# Antibody contacts with a bacterial peptidase M15A domain

The target was a bacterial peptidase M15A C-terminal domain-containing protein.

Target sequence: MNILKFCALVITLRAKWPFSVTSWGRTVKHNKDVGGVEGSDHLMWLGMDVILEPMEKNLDFEKDAGKIGLTALFENDHYHLQINRI

Starting antibody Fv, numbered sequentially along each chain: VH: EVQLQQSGPELVQPGASVKISCKTSGYTFTKFDMHWVKQSHGKSLEWIGGIYPKFDDTSYKQSFKDKATLTVDKSSSTAYMELNSLTSEDSAVYYCATGNTEYWGQGTLVTVSA VL: DILLTQSPAILSVSPGERVSFSCRASQSILLILHWFQQRINGSPRLLIEYGFPADSGIPSRFSGSGSGTDFTLTINSVESEDIADYYCQQGYLYPLTFGSGTKLEIK

This is the structural model for those sequences.
């Protein structure tokens, strides 16, 4: 949940998977426009969109993310990373 | 609340195998890696390996690849570690830990009789 | 494998003193270093993760600092309940590794 913890997990994953970050954070207006709740991961800076090279579904990336407590969701033109919560 | 309850102490003979359980509750079992750690008497902690229950994906420290086997039972939210071909050097307390090593079991003492 | 070197092996201090524990990594682990407390007959307890308290139950006298290869755990004013072994652990690369520990004794 802590932004520093999320960043540390992303840095850990990036040590093995050199991805590019395309989005981090979201305005309150945009979150409301998509019907999101106040606690959206992007609003808390706990969600991040990244691009792999090549950008394709990769189960090894998803497994490695899960091992450290991140969920990697394939959204076709990027991966969404978010922190797993207890 | 998160709880990791390990199986009880084991007294075994050299050459035998032992299977330690780690039953979990209070969190989504498939969302976090489960780690196993060895602590010999008076010595530091040593990571054995981990298993990611969602994919049954295991990672082992090289020295434990032929010693330990990690498995899970998702239906009971329970992780297992089997230690084979036991010697006196395997006598230790073994811990399970999850949530990026935030939550630990109580430890399982394994004693290998001479 | 990433080696974590803890020093000293034993710290002996009086109640109320400030004490610092050192952990050095054999290569950069960025900020991905954790500190554990283990009391006699107890399981390891996560105190500091990524240089910050693990949760609100961690006494404020505990703090972590450092990045890269040199890390420090500090107890601002030692209390008798702090008698324990303290371990650092890196979460940067597999295999995960722990330091050899520092034993804290209270005079």
């Amino acid at each position: 949940m802590n932004i520093l913890k999320f960043c540390a997990l992303v840095i850990t994953l990036r040590a093995k998977w050199p991805f590019s970050v395309t989005s981090w954070g979201r305005t309150v207006k945009h979150n409301k426009d998509v019907g999101g709740v106040e606690g959206s991961d992007h609003l808390m800076w706990l969600g991040m969109d990244v691009i792999l090279e090549p950008m394709e579904k990769n189960l090894d990336f998803e497994k490695d993310a899960g091992k450290i407590g991140l969920t990697a969701l394939f959204e076709n033109d990027h991966y969404h990373l978010q922190i797993n919560r207890i | 609340e998160v709880q990791l309850q390990q199986s009880g102490p084991e007294l075994v003979q050299p050459g035998a195998s032992v299977k330690i359980s780690c039953k979990t509750s209070g969190y989504t079992f498939t969302k976090f890696d489960m780690h196993w750690v060895k602590q010999s008497h008076g010595k530091s902690l040593e990571w054995i390996g981990g298993i990611y229950p969602k994919f049954d994906d295991t990672s082992y420290k090289q020295s434990f690849k032929d010693k330990a086997t990690l498995t899970v039972d998702k239906s009971s939210s329970t992780a297992y570690m089997e230690l084979n071909s036991l010697t006196s050097e395997d006598s230790a307390v073994y811990y399970c830990a999850t949530g990026n090593t935030e939550y630990w079991g109580q430890g399982t003492l394994v004693t290998v009789s001479a | 494998d990433i080696l974590l070197t803890q020093s000293p092996a034993i710290l002996s201090v009086s109640p109320g003193e400030r004490v610092s524990f050192s952990c050095r990594a054999s290569q950069s682990i960025l900020l991905i270093l954790h500190w554990f407390q283990q009391r006699i007959n107890g399981s390891p307890r996560l105190l500091i993760e990524y240089g910050f308290p693990a949760d609100s139950g961690i006494p404020s006298r505990f703090s972590g600092s450092g990045s890269g290869t040199d890390f420090t755990l500090t107890i601002n004013s030692v209390e008798s309940e702090d008698i324990a072994d303290y371990y650092c652990q890196q979460g940067y690369l597999y295999p995960l590794t722990f330091g050899s520990g520092t034993k804290l004794e209270i005079k």

All structures and binding changes described here came from computational prediction rather than experiment.

## CDR-H1 and the target's C-terminus

The first mutant combined F to Y at heavy-chain position 32 with Y to V at light-chain position 94. Predicted affinity fell, and the starting design remained the incumbent. Heavy-chain F32 had rested against target N84, R85 and I86, while light-chain Y94 had grazed target K67. The mutant could not be placed reliably on the target, leaving the contribution of each mutation unclear.

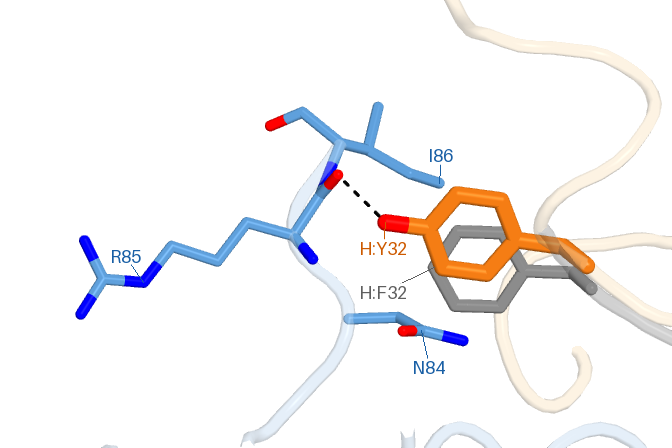
Heavy-chain F to Y at position 32 near target N84, R85 and I86, with the old side chain gray, the new one orange and target residues blue. Dashes in these pictures mark polar contacts in a single prediction; some don't hold up in repeat predictions, and the text doesn't count them.

With K to N at heavy-chain position 31, predicted affinity rose. The asparagine preserved a backbone hydrogen bond to target N84, settled against that residue and added a hydrogen bond to the backbone of target R85. A short amide probably suited this exposed backbone better than a long, charged lysine. Although heavy-chain Y103 lost contact with target I86, this mutant became the incumbent.

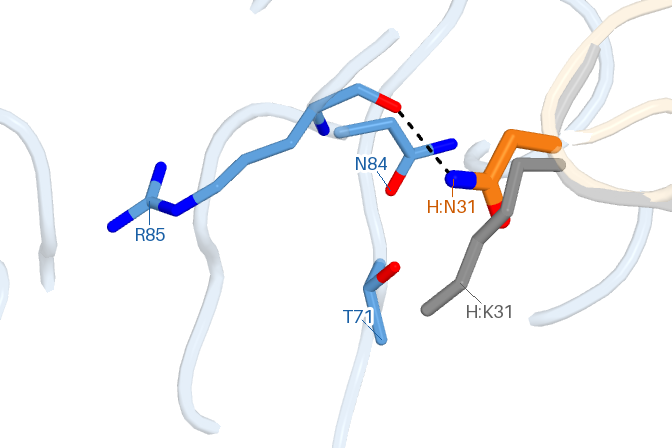
Heavy-chain K to N at position 31, with target T71, N84 and R85.

Changing F to H at heavy-chain position 32 was computed to be unfavorable. In the incumbent, the phenylalanine lay against target G69, R85 and I86. Histidine replaced these contacts with a hydrogen bond to the R85 backbone, which apparently did not repay the lost packing in this setting.

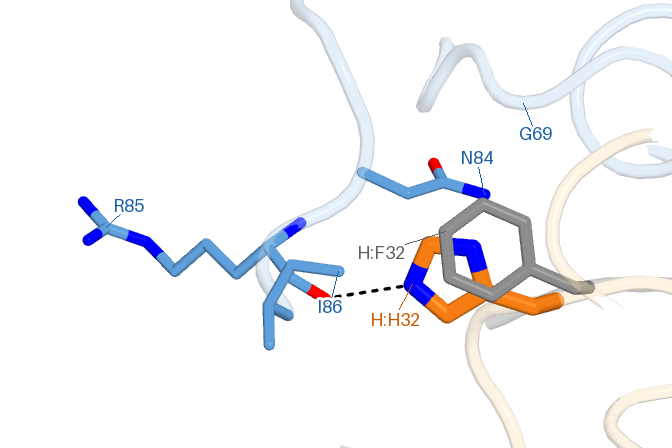
Heavy-chain F to H at position 32, with target G69, N84, R85 and I86.

The next mutant paired F to H at heavy-chain position 32 with F to Y at heavy-chain position 55, and it ranked lower than the incumbent. The histidine again bonded to the target R85 backbone, this time also touching N84 and I86, while heavy-chain N31 lost its packing against target N84. In CDR-H2, tyrosine met the same target residues as phenylalanine, L59 and K63, with no new hydrogen bond.

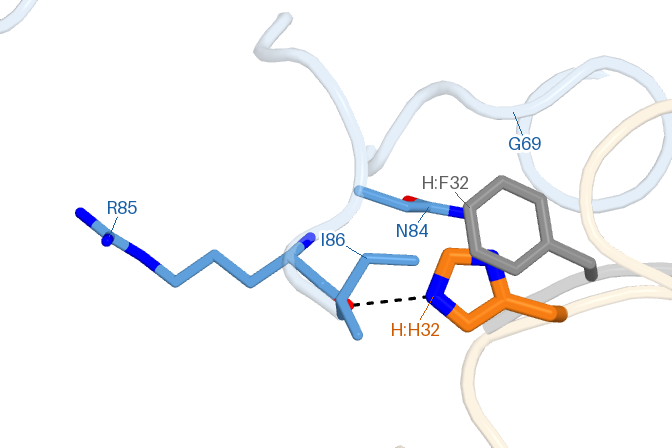
Heavy-chain F to H at position 32 in the double mutant, with target G69, N84, R85 and I86.

## The loops facing the target helices

Replacing N with Q at heavy-chain position 100, in CDR-H3, left predicted affinity about the same. The asparagine had hydrogen-bonded to the backbone of target I68, whereas the longer glutamine simply leaned on that residue. A salt bridge appeared between heavy-chain E102 and target K5, perhaps offsetting the loss. The mutation was not kept.

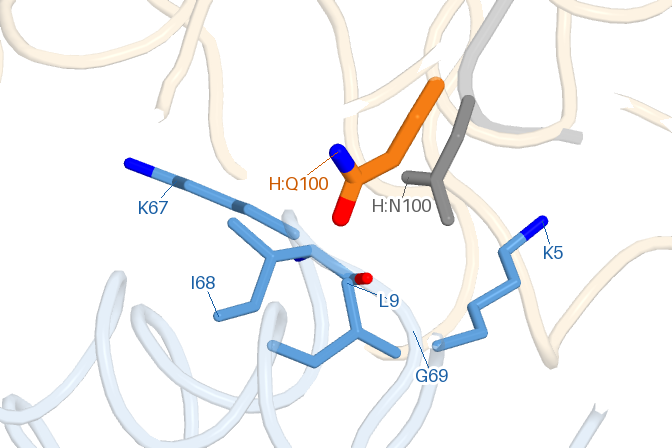
Heavy-chain N to Q at position 100, with target K5, L9, K67, I68 and G69.

A mutant carrying D to R at heavy-chain position 33 and Y to I at light-chain position 50 was expected to be a much weaker binder. Heavy-chain D33 had touched target K67, and light-chain Y50, in CDR-L2, had covered target A8. No dependable binding arrangement emerged. Placing arginine near a lysine and removing an aromatic ring from the helix face were both plausible causes.

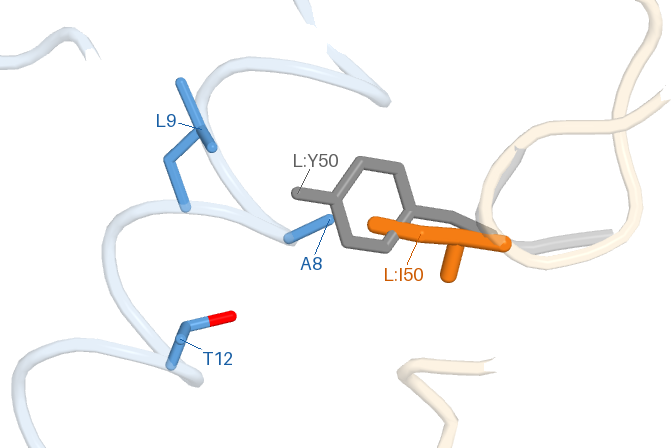
Light-chain Y to I at position 50, overlaid on the earlier design's pose, with target A8, L9 and T12.

For I to L at light-chain position 32, in CDR-L1, the ranking was essentially unchanged. Isoleucine had contacted target T12, and leucine reached A8 and I11 as well. The salt bridge from heavy-chain E102 to target K5 also appeared. These extra contacts brought no clear predicted benefit, so the incumbent stayed.

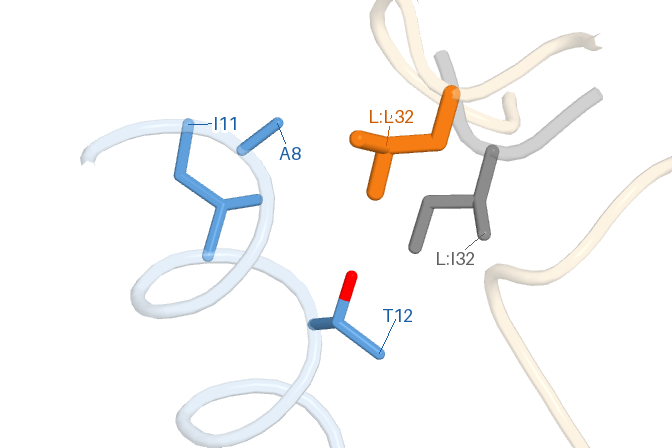
Light-chain I to L at position 32, with target A8, I11 and T12.

Predicted affinity was lower after D to E at heavy-chain position 57. Aspartate had nestled against target K63 and K67, forming a salt bridge with K67. Glutamate bridged to both lysines but no longer packed against K63. The contacts did not clearly explain the decline, although a longer, more flexible side chain can cost more to hold in place.

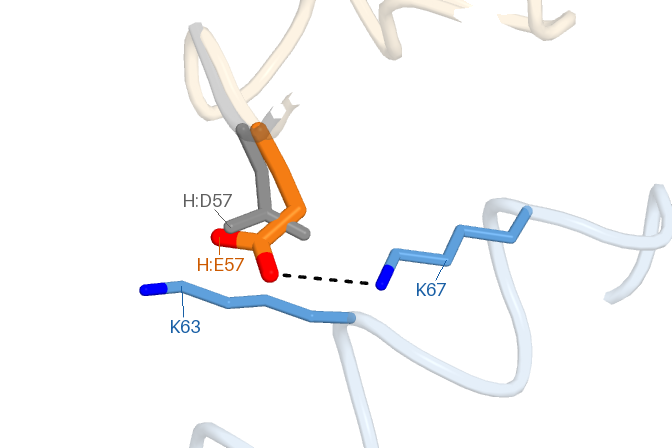
Heavy-chain D to E at position 57, with target K63 and K67.

## Around target K67

Together, F to H at heavy-chain position 32 and D to P at heavy-chain position 33 raised predicted affinity, and both entered the incumbent. Histidine contacted target N84 and I86 and bonded to the R85 backbone. Proline only brushed target G66 and K67, where aspartate had pressed against K67. New contacts joined heavy-chain Y103 to target I86, light-chain Y50 to target L9, and light-chain Y92 to target T12. Meanwhile, heavy-chain N31 gave up its added contacts with target N84 and R85, and heavy-chain D57 its packing against target K67.

Because histidine alone had ranked lower on the same incumbent, proline made the difference in this pair, possibly by restricting the shape of CDR-H1. Proline was never tested by itself.

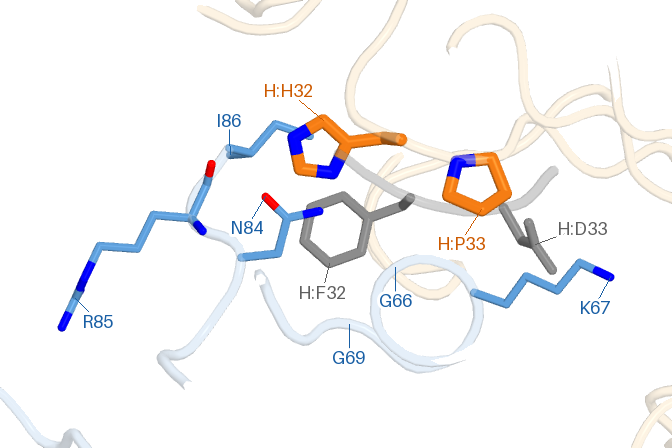
Heavy-chain F to H at position 32 and D to P at position 33, with target G66, K67, G69, N84, R85 and I86.

With Y to R at both light-chain positions 92 and 94, predicted affinity fell sharply. These CDR-L3 tyrosines had lain against target T12 and K67, respectively, and the mutant had no trustworthy pose. Losing the rings and adding positive charge near a lysine could each have contributed.

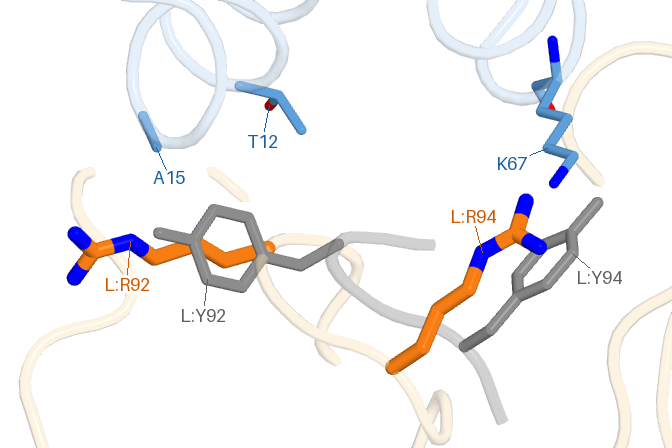
Light-chain Y to R at positions 92 and 94, with target T12, A15 and K67.

The combination of Y to W at heavy-chain position 52 and Y to F at light-chain position 94 ranked lower. Heavy-chain Y52 had spanned target K63, G66 and K67, but tryptophan retained only K67. Light-chain F94 still touched target K67. New contacts from heavy-chain H32 to target R85 and from heavy-chain F55 to target G66 did not compensate. The bulkier ring may have fitted the helix poorly, though neither mutation was isolated.

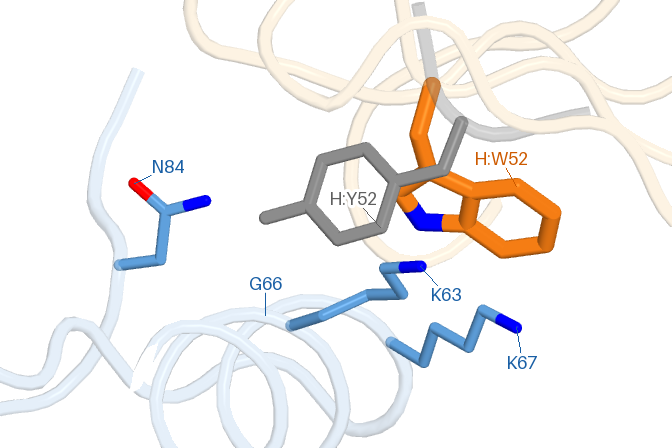
Heavy-chain Y to W at position 52, with target K63, G66, K67 and N84.

Introducing Y to Q at heavy-chain position 52 with L to Y at light-chain position 30 made little difference to predicted affinity. Glutamine stayed against target G66 and K67 and hydrogen-bonded to the backbone of K63 and K67. Light-chain Y30 merely skimmed target I11, which leucine had contacted more fully. Among other shifts, heavy-chain N31 regained its bond to target R85, while heavy-chain D57 lost the salt bridges it had been making to target K63 and K67. Gains and losses seemingly balanced, and neither mutation was retained.

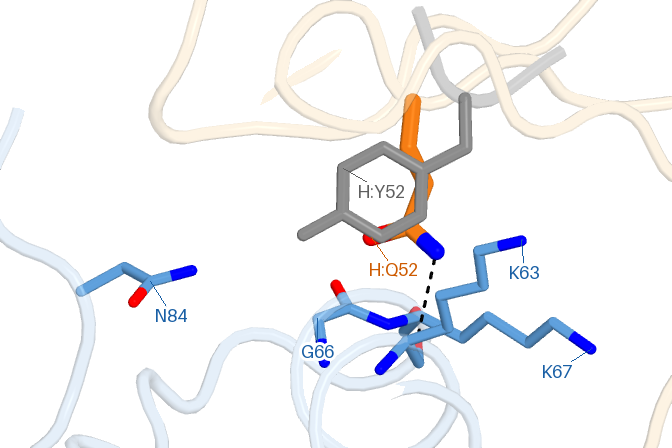
Heavy-chain Y to Q at position 52, with target K63, G66, K67 and N84.

## The edges of the interface

Combining F to D at heavy-chain position 55 with Y to G at light-chain position 92 was computed to be strongly unfavorable. Heavy-chain F55 had rested on target E62 and K63, and aspartate offered only a salt bridge to K63. Glycine left target T12 scarcely touched. Light-chain F52 and Y94 also lost contact with target M1 and K67, respectively. The new charge pair apparently could not make up for the missing aromatic surfaces.

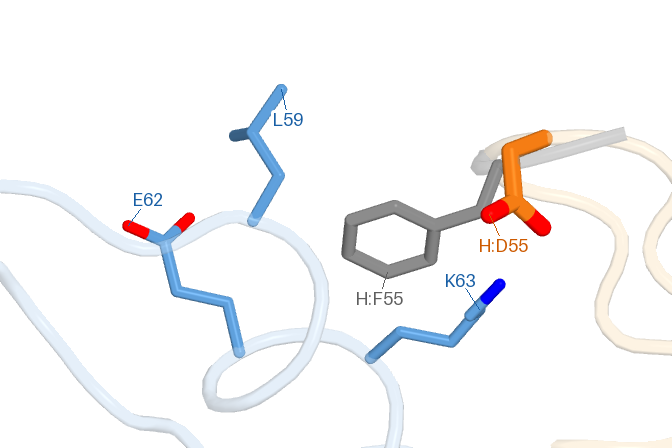
Heavy-chain F to D at position 55, with target L59, E62 and K63.

A mutant with F to Y at heavy-chain position 55 and I to L at light-chain position 32 was expected to be a stronger binder, and it became the incumbent. Tyrosine kept the contacts with target E62 and K63, reached L59 and hydrogen-bonded to E62. Leucine lightly touched target A8, L9 and T12, where isoleucine had sat more firmly on A8 and T12. Light-chain E49 gained packing against target K5, while light-chain L30 left target I11. The new hydrogen bond was a plausible contributor, but neither mutation was tested alone on this background.

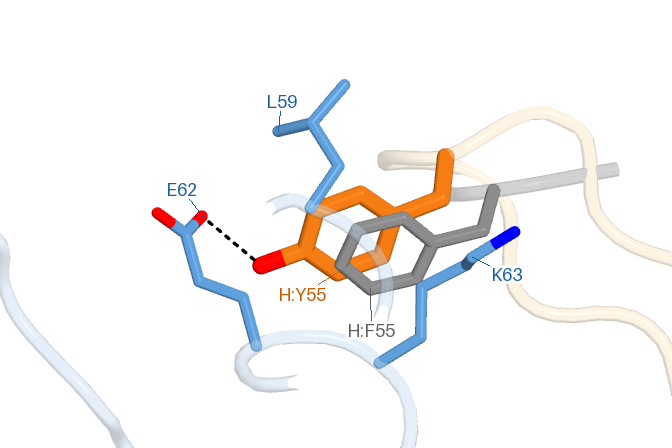
Heavy-chain F to Y at position 55, with target L59, E62 and K63.

Predicted affinity was far lower with Y to I at heavy-chain position 27 and Y to V at light-chain position 94. In CDR-H1, isoleucine still met target I86, and neighboring T28 gained a hydrogen bond to its backbone, but heavy-chain H32 lost contact with it. Light-chain V94 made no lasting contact, whereas tyrosine had reached target K67. Both mutants containing this valine ranked lower, though each carried another mutation.

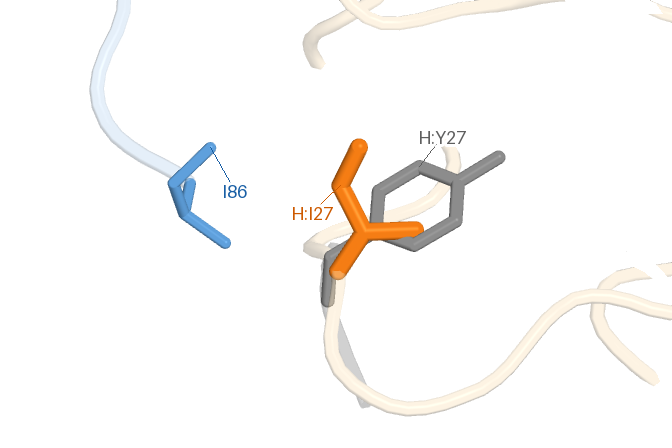
Heavy-chain Y to I at position 27, with target I86.

## The interface as a whole

The best design carried heavy-chain K to N at position 31, F to H at 32, D to P at 33 and F to Y at 55, plus light-chain I to L at 32. Its predicted affinity was much higher than that of the starting design, and its interface was modelled with moderate confidence.

Final sequences: VH: EVQLQQSGPELVQPGASVKISCKTSGYTFTNHPMHWVKQSHGKSLEWIGGIYPKYDDTSYKQSFKDKATLTVDKSSSTAYMELNSLTSEDSAVYYCATGNTEYWGQGTLVTVSA VL: DILLTQSPAILSVSPGERVSFSCRASQSILLLLHWFQQRINGSPRLLIEYGFPADSGIPSRFSGSGSGTDFTLTINSVESEDIADYYCQQGYLYPLTFGSGTKLEIK

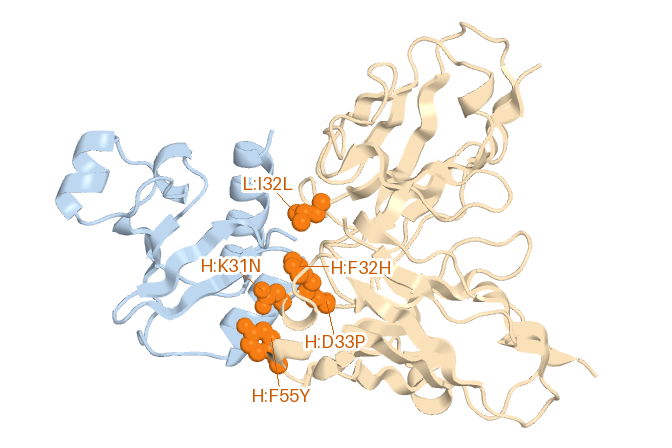
The final complex, with the target pale blue, the antibody pale orange and side chains that differ from the start shown as orange spheres.

The predictions favored coverage of three target regions. At the C-terminal N84 to I86, they favored a short amide at heavy-chain position 31 and histidine at 32 when accompanied by proline at 33, with heavy-chain Y27 and Y103 against target I86.

Along the target helix from L59 to I68, the preferred arrangement had heavy-chain Y55 providing a ring and a hydrogen bond to target E62, and heavy-chain D57, rather than glutamate, pairing with target K63 and K67. Heavy-chain Y52 and light-chain Y94 completed this patch, although glutamine at heavy-chain 52 appeared tolerable.

On the target's N-terminal helix, the favored design retained light-chain E49 opposite target K5, with aromatic light-chain Y50, F52 and Y92 and the CDR-L1 leucines along the helix face.

The predictions argued against adding arginines near target K67 and against replacing contacting aromatics with small side chains, although both lessons came from paired mutations. An extra hydrogen bond or salt bridge was not enough to ensure higher predicted affinity, especially when packing was lost in exchange.